Engineer: This site on acyl-CoA-binding protein is mostly helical and mixes acidic side chains, polar amides and small greasy patches. A nanobody has to cover the greasy parts without leaving polar groups unpartnered.

The target sequence is: MSLQEKFDQAAANVKNLKALPTYAQLLNLYAHFKQATVGDADPANRPGLLDLKGKAKFDAWHKLAGTSKEDAQKAYIEIVEGLIASIGLKE

The starting nanobody, numbered sequentially rather than by an antibody scheme, is: QVQLVESGGGLVQAGGSLRLSCAVSGRTDSIYVTGWFRQAPGKEREFVAGIFALSGSTYVADSAKGRFTISRDNAKNSVYLQMDSLKPEDTALYYCAAALWGSGRIRLSAKDFNYWGQGTQVTVSS

Modelled complex:
Amino acid sequence: MSLQEKFDQAAANVKNLKALPTYAQLLNLYAHFKQATVGDADPANRPGLLDLKGKAKFDAWHKLAGTSKEDAQKAYIEIVEGLIASIGLKE
Amino acid sequence: QVQLVESGGGLVQAGGSLRLSCAVSGRTDSIYVTGWFRQAPGKEREFVAGIFALSGSTYVADSAKGRFTISRDNAKNSVYLQMDSLKPEDTALYYCAAALWGSGRIRLSAKDFNYWGQGTQVTVSS
């Protein structure tokens, strides 16, 4: 399987976790997913002061700037495998 | 094609330890997770432990948590199950199994695993 196909499988497996990840874990997943699919965050698109969730998500993504899409895909897969190992999967 | 050969089973007293080995060969680059299952007489195969090929992250079933450890040696293409504090309830035929990338959503159930070894018997006496 290609790296892209492995990435897609990892994204599907996140939905099969036994419990909801913590907020910090969800931000980490989001950031790597965006870096893997879009690339670097554009600072011009940072949400305004009143959108606290949007700012947190953007800022987590922006910290990954310079990471290639391929490296972000690999990191995303490894993050998901770690979550499966720590949280467990549904039956 | 993936081949799996288990070894290290045997008879052990309760409280004892045993180390199972699984030699993995063939298209090992296609493996997503290698794991251990066990089957007691009259029961379904149950997941014991697994190790992810890419990250090396491990997952141990609740019934074995704290007592069993899964590990690997990539140079030898081998996966190990270290079993400590063994109980009579651990008596079973132990299988090494591999799930491939692209098997769909992996739930770590027997249905998700594509390749199986022949099994190695572990018997824990009281």

Analyst: All structures and binding effects here are computed, not measured. Initially, the binder's CDR2 lies along the target helix bearing Glu78 and Glu81, while CDR3 reaches the target's Gln9 and Asn16.

Engineer: Does mutating the binder's glycine 102 to leucine cost us binding?

Analyst: Yes, predicted binding falls. Gly102, in CDR3, hydrogen-bonds through its backbone to the target's Gln9. The candidate has no reliable pose, but a greasy side chain may suit this polar spot poorly.

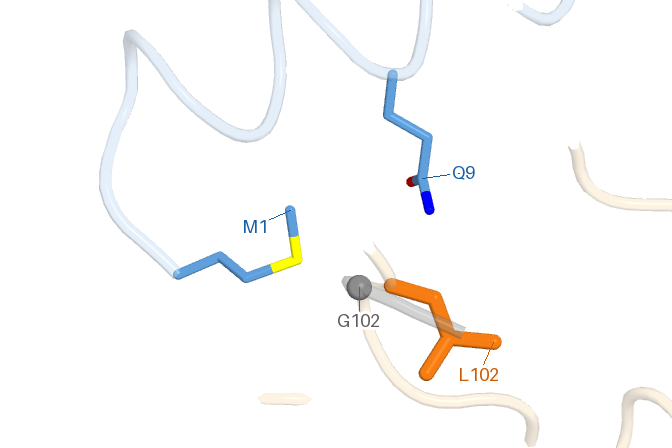
Glycine 102 to leucine near target Met1 and Gln9, with the old side chain gray, the new one orange and target residues blue. The close-ups each come from a single predicted structure, whose polar contacts are dashed; the text follows the consensus of the predictions, so the two can differ.

Engineer: Does combining leucine 54 to arginine, serine 57 to threonine and glycine 102 to leucine improve on the start?

Analyst: No, predicted binding declines. In CDR2, Leu54 packs against the target's Ile77 and Glu78, while Ser57 only grazes the helix. The new arrangement is uncertain, and Leu102 is already unfavorable alone, so the CDR2 mutations cannot be judged.

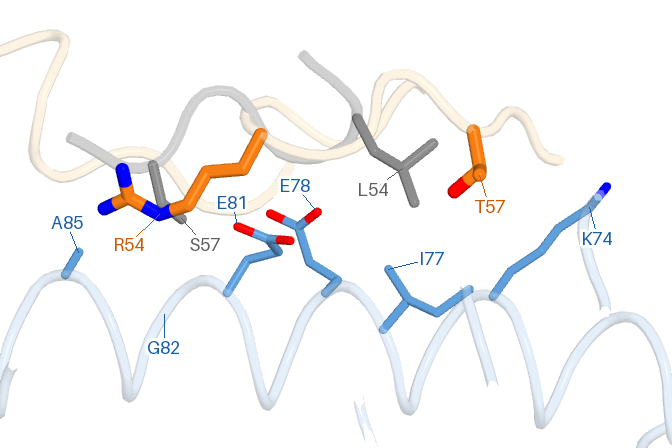
Leucine 54 to arginine and serine 57 to threonine near target Ile77, Glu78 and Glu81.

Engineer: What is the effect on affinity of phenylalanine 52 to methionine with serine 57 to threonine?

Analyst: Negative, as modelled, with no dependable pose. The CDR2 ring of Phe52 rests on the target's Glu81 and Ile84. Flexible methionine may replace that flat surface poorly, though neither mutation is isolated.

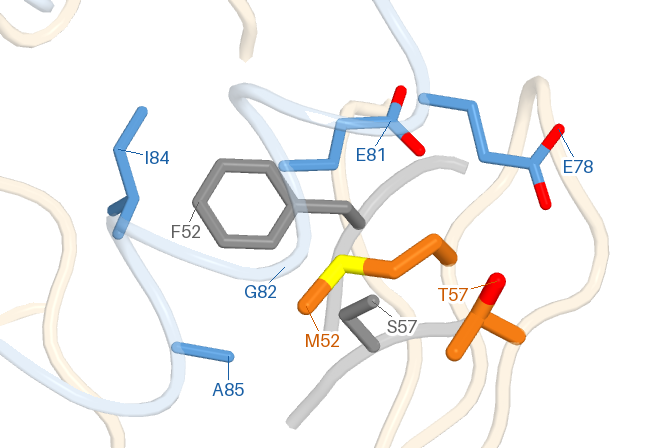
Phenylalanine 52 to methionine and serine 57 to threonine near target Glu81, Ile84 and Ala85.

Engineer: Is there a cost to serine 57 to arginine with tryptophan 101 to isoleucine?

Analyst: Yes, binding is predicted to weaken, and the placement becomes unclear. Trp101 in CDR3 spans the target's Met1, Lys6 and Gln9. Isoleucine probably covers less, although the long arginine could also interfere.

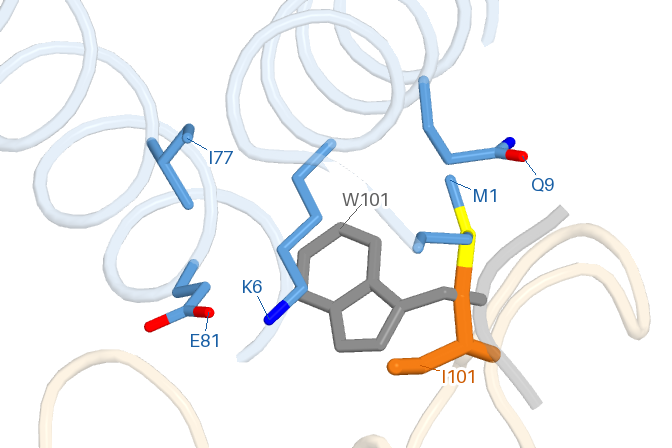
Tryptophan 101 to isoleucine near target Met1, Lys6 and Gln9.

Engineer: Does phenylalanine 52 to tyrosine with serine 55 to arginine improve binding?

Analyst: No, computed binding drops, without a trustworthy pose. Ser55 in CDR2 hydrogen-bonds to the target's Glu81 through both backbone and side chain. Arginine complements the charge but may not fit, and tyrosine's added hydroxyl is another suspect.

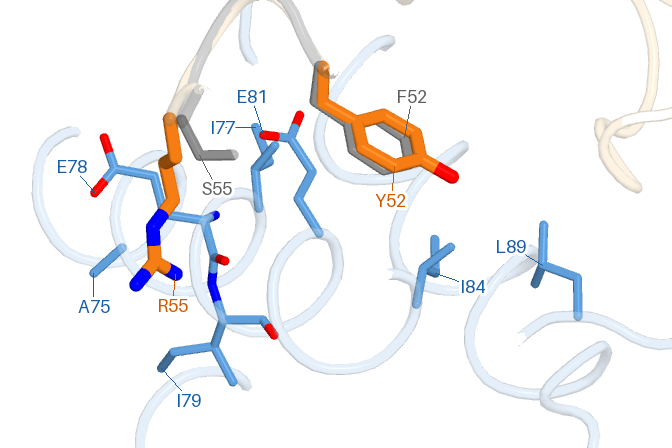
Serine 55 to arginine and phenylalanine 52 to tyrosine, overlaid on the earlier pose, near target Glu78, Glu81 and Ile84.

Engineer: Which way does affinity move with threonine 58 to valine and glycine 104 to isoleucine?

Analyst: Down, in the prediction. Thr58 in CDR2 brushes the target's Ala85, and Gly104 in CDR3 brushes its Gln9 and Asn13. Branched isoleucine might crowd those amides, but no firm pose confirms this.

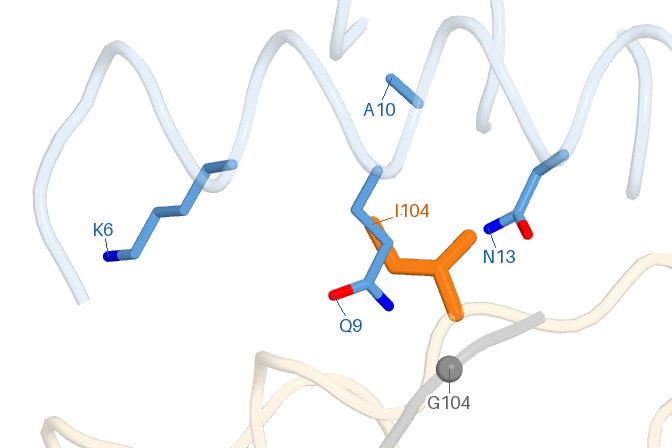
Glycine 104 to isoleucine, overlaid on the earlier pose, near target Gln9 and Asn13.

Engineer: Do serine 30 to aspartate and alanine 99 to lysine cost anything?

Analyst: No, predicted binding gains, making this the best design so far. Ser30 in CDR1 has no steady contact, whereas Asp30 hydrogen-bonds to the backbone of the target's Met1. Position 99 in CDR3 has no stable contact either way. The binder's Trp101 also gains target Ile77, and its Ile106 gains target Asn13 and Asn16. The two mutations' contributions cannot be separated.

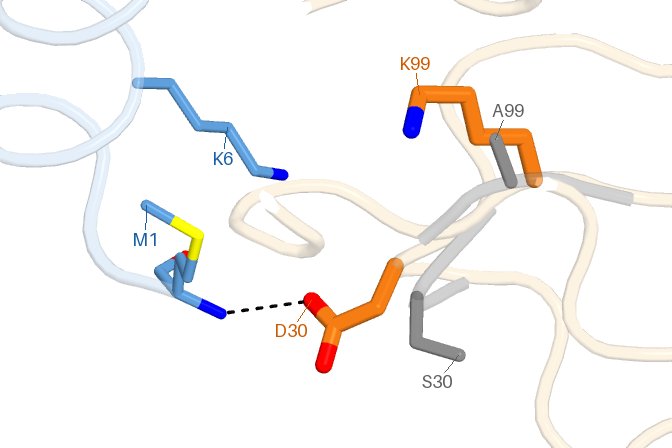
Serine 30 to aspartate and alanine 99 to lysine, with target Met1 and Lys6.

Engineer: Does adding phenylalanine 52 to isoleucine and serine 57 to glutamate improve on that?

Analyst: No, predicted binding declines sharply, with no convincing pose. The ring against the target's Glu81 and Ile84 is gone, and a new negative charge near Glu81 may be repelled.

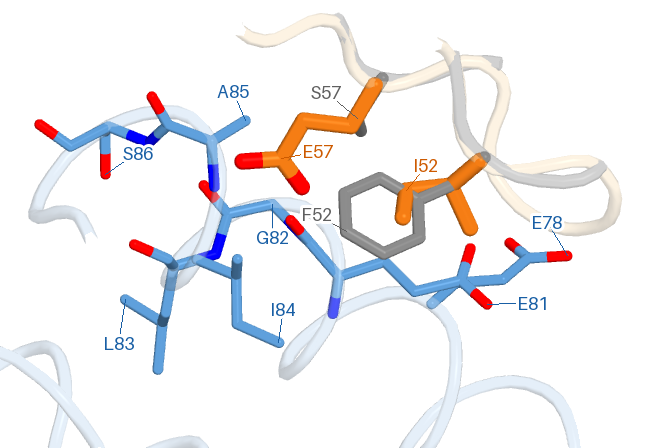
Serine 57 to glutamate and phenylalanine 52 to isoleucine, overlaid on the earlier pose, near target Glu81, Ile84 and Ala85.

Engineer: What is the effect of phenylalanine 52 to leucine alone?

Analyst: Strongly negative, as computed, and the pose is unresolved. Leucine is hydrophobic too, so the target's Glu81 and Ile84 seem to require phenylalanine's shape as well as its greasiness.

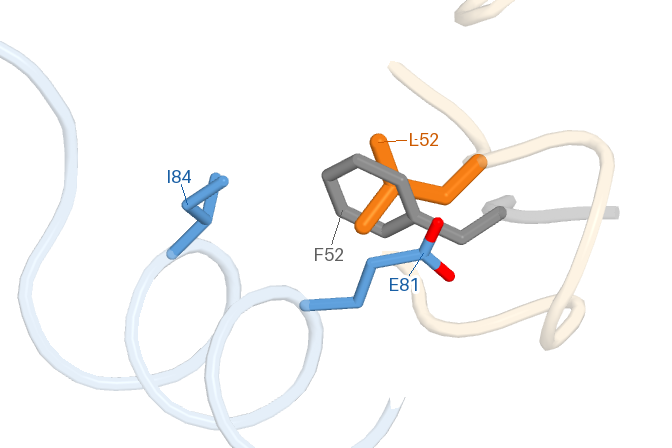
Phenylalanine 52 to leucine near target Glu81 and Ile84.

Engineer: Do we lose binding with serine 55 to glycine and isoleucine 106 to threonine?

Analyst: Yes, the model predicts a loss and settles on no pose. Glycine lacks the hydroxyl that bonds to the target's Glu81. Threonine offers less nonpolar surface where Ile106, in CDR3, meets the target's Asn13, Ile84 and Leu89. Either could matter.

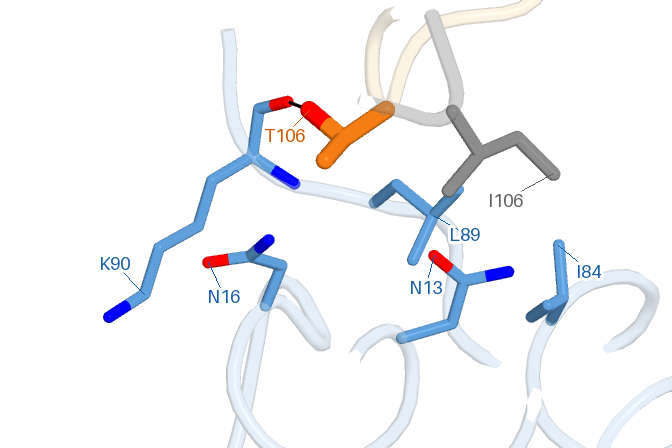
Isoleucine 106 to threonine near target Asn13, Ile84 and Leu89.

Engineer: Does tyrosine 32 to phenylalanine with threonine 58 to isoleucine beat the best design so far?

Analyst: No, predicted binding is on a par, and neither is kept. Phe32 in CDR1 retains the packing on the target's Glu81 but loses tyrosine's hydrogen bond to its Asn13. Ile58 still just skims target Ala85. The binder's Asp30 gains a salt bridge to target Lys6, perhaps offsetting contacts lost at target Asn16, Gly88 and Leu89.

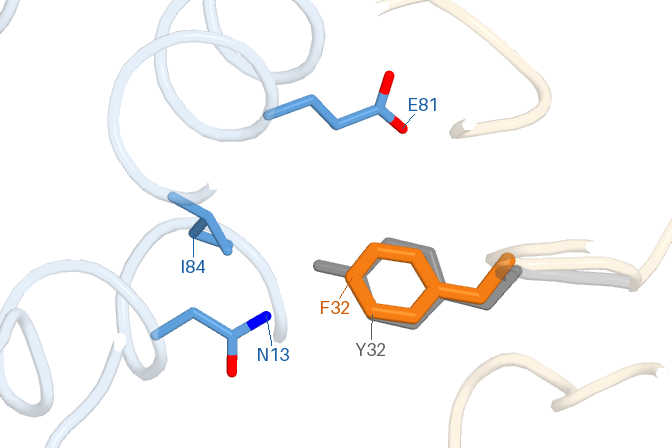
Tyrosine 32 to phenylalanine near target Asn13, Glu81 and Ile84.

Engineer: How do phenylalanine 52 to leucine and glycine 102 to tyrosine affect affinity?

Analyst: Very negatively, in the model, with no credible pose. Gly102 only lightly touches the target's Met1 and Gln9 here. Leu52 alone brings a large predicted loss, so tyrosine's part is unknown.

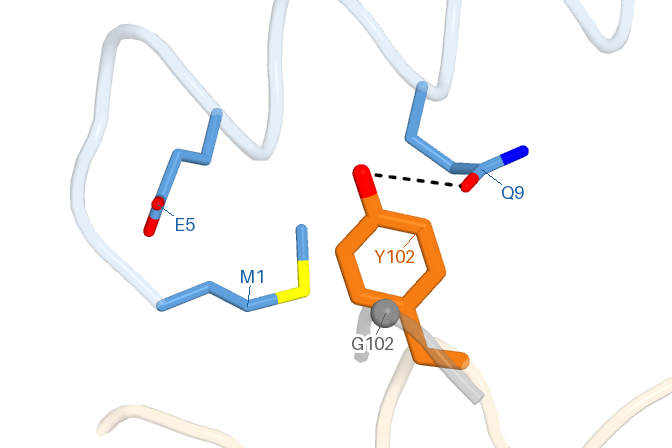
Glycine 102 to tyrosine near target Met1, Glu5 and Gln9.

Engineer: Is there a penalty for valine 33 to isoleucine with isoleucine 106 to leucine?

Analyst: No, binding is expected to strengthen, and both carry forward. Leu106 keeps the packing on the target's Leu89 and the backbone hydrogen bond to its Asn16, loses target Ile84 and adds a backbone bond to target Asn13. Position 33 in CDR1 makes no steady contact before or after, so any contribution is probably indirect.

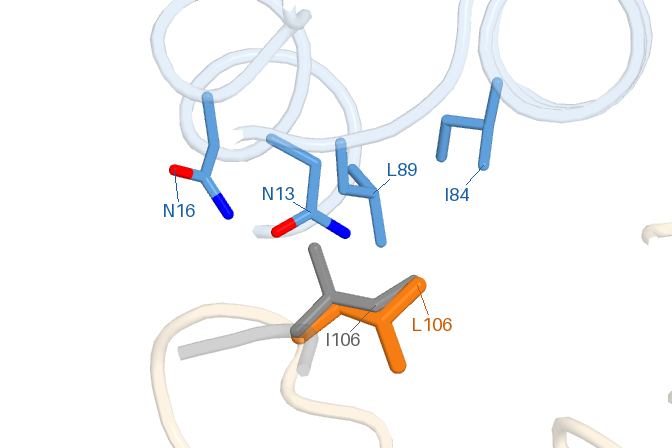
Isoleucine 106 to leucine near target Asn13, Asn16, Ile84 and Leu89.

Engineer: Do aspartate 30 to leucine, phenylalanine 52 to tyrosine and glycine 102 to phenylalanine improve things?

Analyst: No, predicted binding falls steeply, leaving no reliable pose. Leucine cannot replace aspartate's hydrogen bond to the target's Met1, tyrosine brings a hydroxyl toward its Glu81 and Ile84, and phenylalanine adds greasy bulk beside its Gln9. No single cause can be assigned.

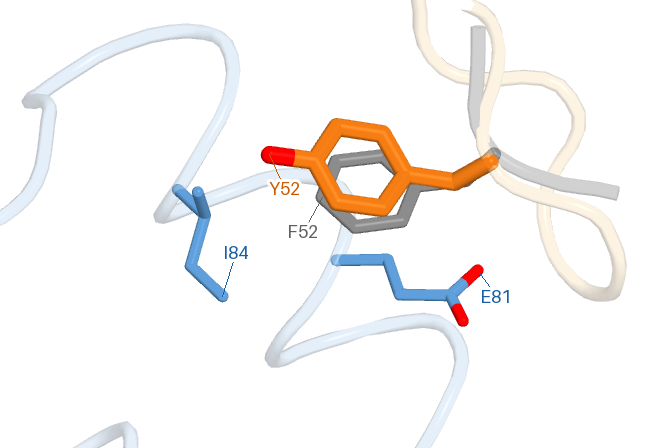
Phenylalanine 52 to tyrosine near target Glu81 and Ile84.

Engineer: What is the effect of glycine 102 to asparagine?

Analyst: Positive, by prediction, so it joins the best design so far. Glycine's backbone hydrogen bond to the target's Gln9 gives way to faint contact with its Met1 and Gln9. These contacts do not explain the gain, though a small polar side chain may suit the spot.

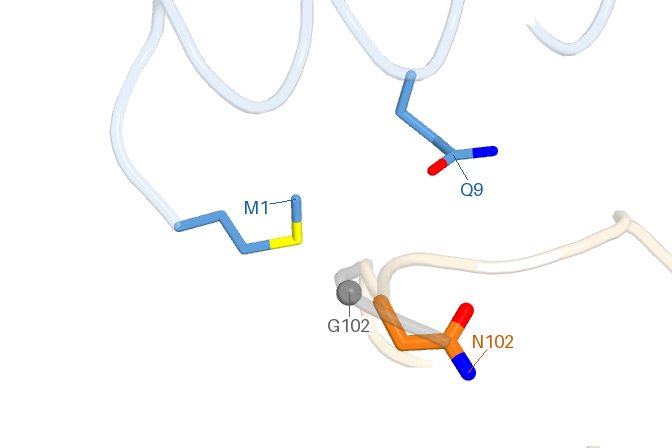
Glycine 102 to asparagine near target Met1 and Gln9.

Engineer: Do serine 57 to threonine, glycine 104 to alanine and leucine 106 to isoleucine cost us binding?

Analyst: No, computed binding rises, and all are kept. Thr57 grazes the helix as serine does, and Ala104 preserves the backbone hydrogen bond that Gly104 now makes to the target's Gln9. Ile106 retains leucine's contacts and adds packing on target Asn16. The binder's Ser55 and Tyr59 lose packing on target Glu81 and Gly88, respectively. Alanine may stiffen the loop, but the credit cannot be divided.

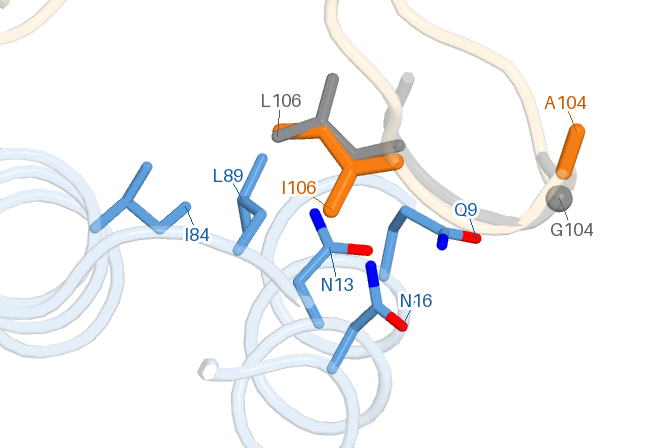
Leucine 106 to isoleucine and glycine 104 to alanine near target Gln9, Asn13, Asn16 and Leu89.

Engineer: Which design is best overall?

Analyst: That last candidate, which has a confident modelled interface and far better predicted binding than the start. It carries Asp30, Ile33, Thr57, Lys99, Asn102 and Ala104, with position 106 back to isoleucine.

Its sequence is: QVQLVESGGGLVQAGGSLRLSCAVSGRTDDIYITGWFRQAPGKEREFVAGIFALSGTTYVADSAKGRFTISRDNAKNSVYLQMDSLKPEDTALYYCAAKLWNSARIRLSAKDFNYWGQGTQVTVSS

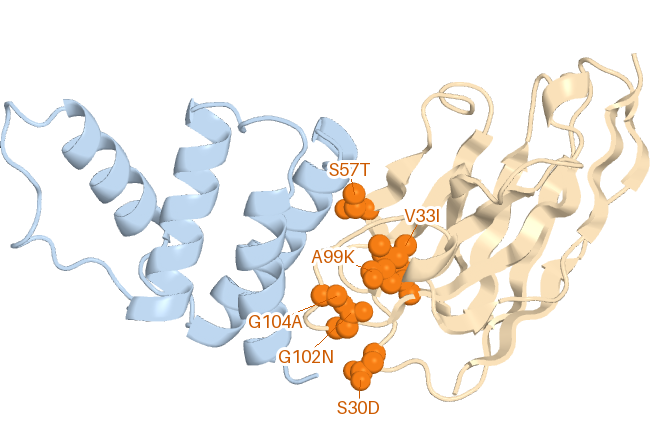
The final complex, with the target pale blue, the binder pale orange and side chains that differ from the start as orange spheres.

Engineer: So what does this target want from a binder?

Analyst: The predictions favor Phe52 against the target's Glu81 and Ile84, flanked by nonpolar Leu54 and a small hydrogen-bonding Ser55. They favor broad Trp101 over the target's Met1, Lys6, Gln9 and Ile77, acidic Asp30 beside its Met1 and Lys6, and an aromatic ring at binder position 32. In CDR3, they favor polar Asn102, a small residue at 104, and isoleucine or leucine at 106 against target Leu89, with backbone hydrogen bonds to the target's amides.

The clearest things to avoid are leucine at binder positions 52 and 102, each unfavorable alone. Other replacements for Phe52, charge at 57 and bulk at 104 also look unfavorable, but appear only alongside other mutations.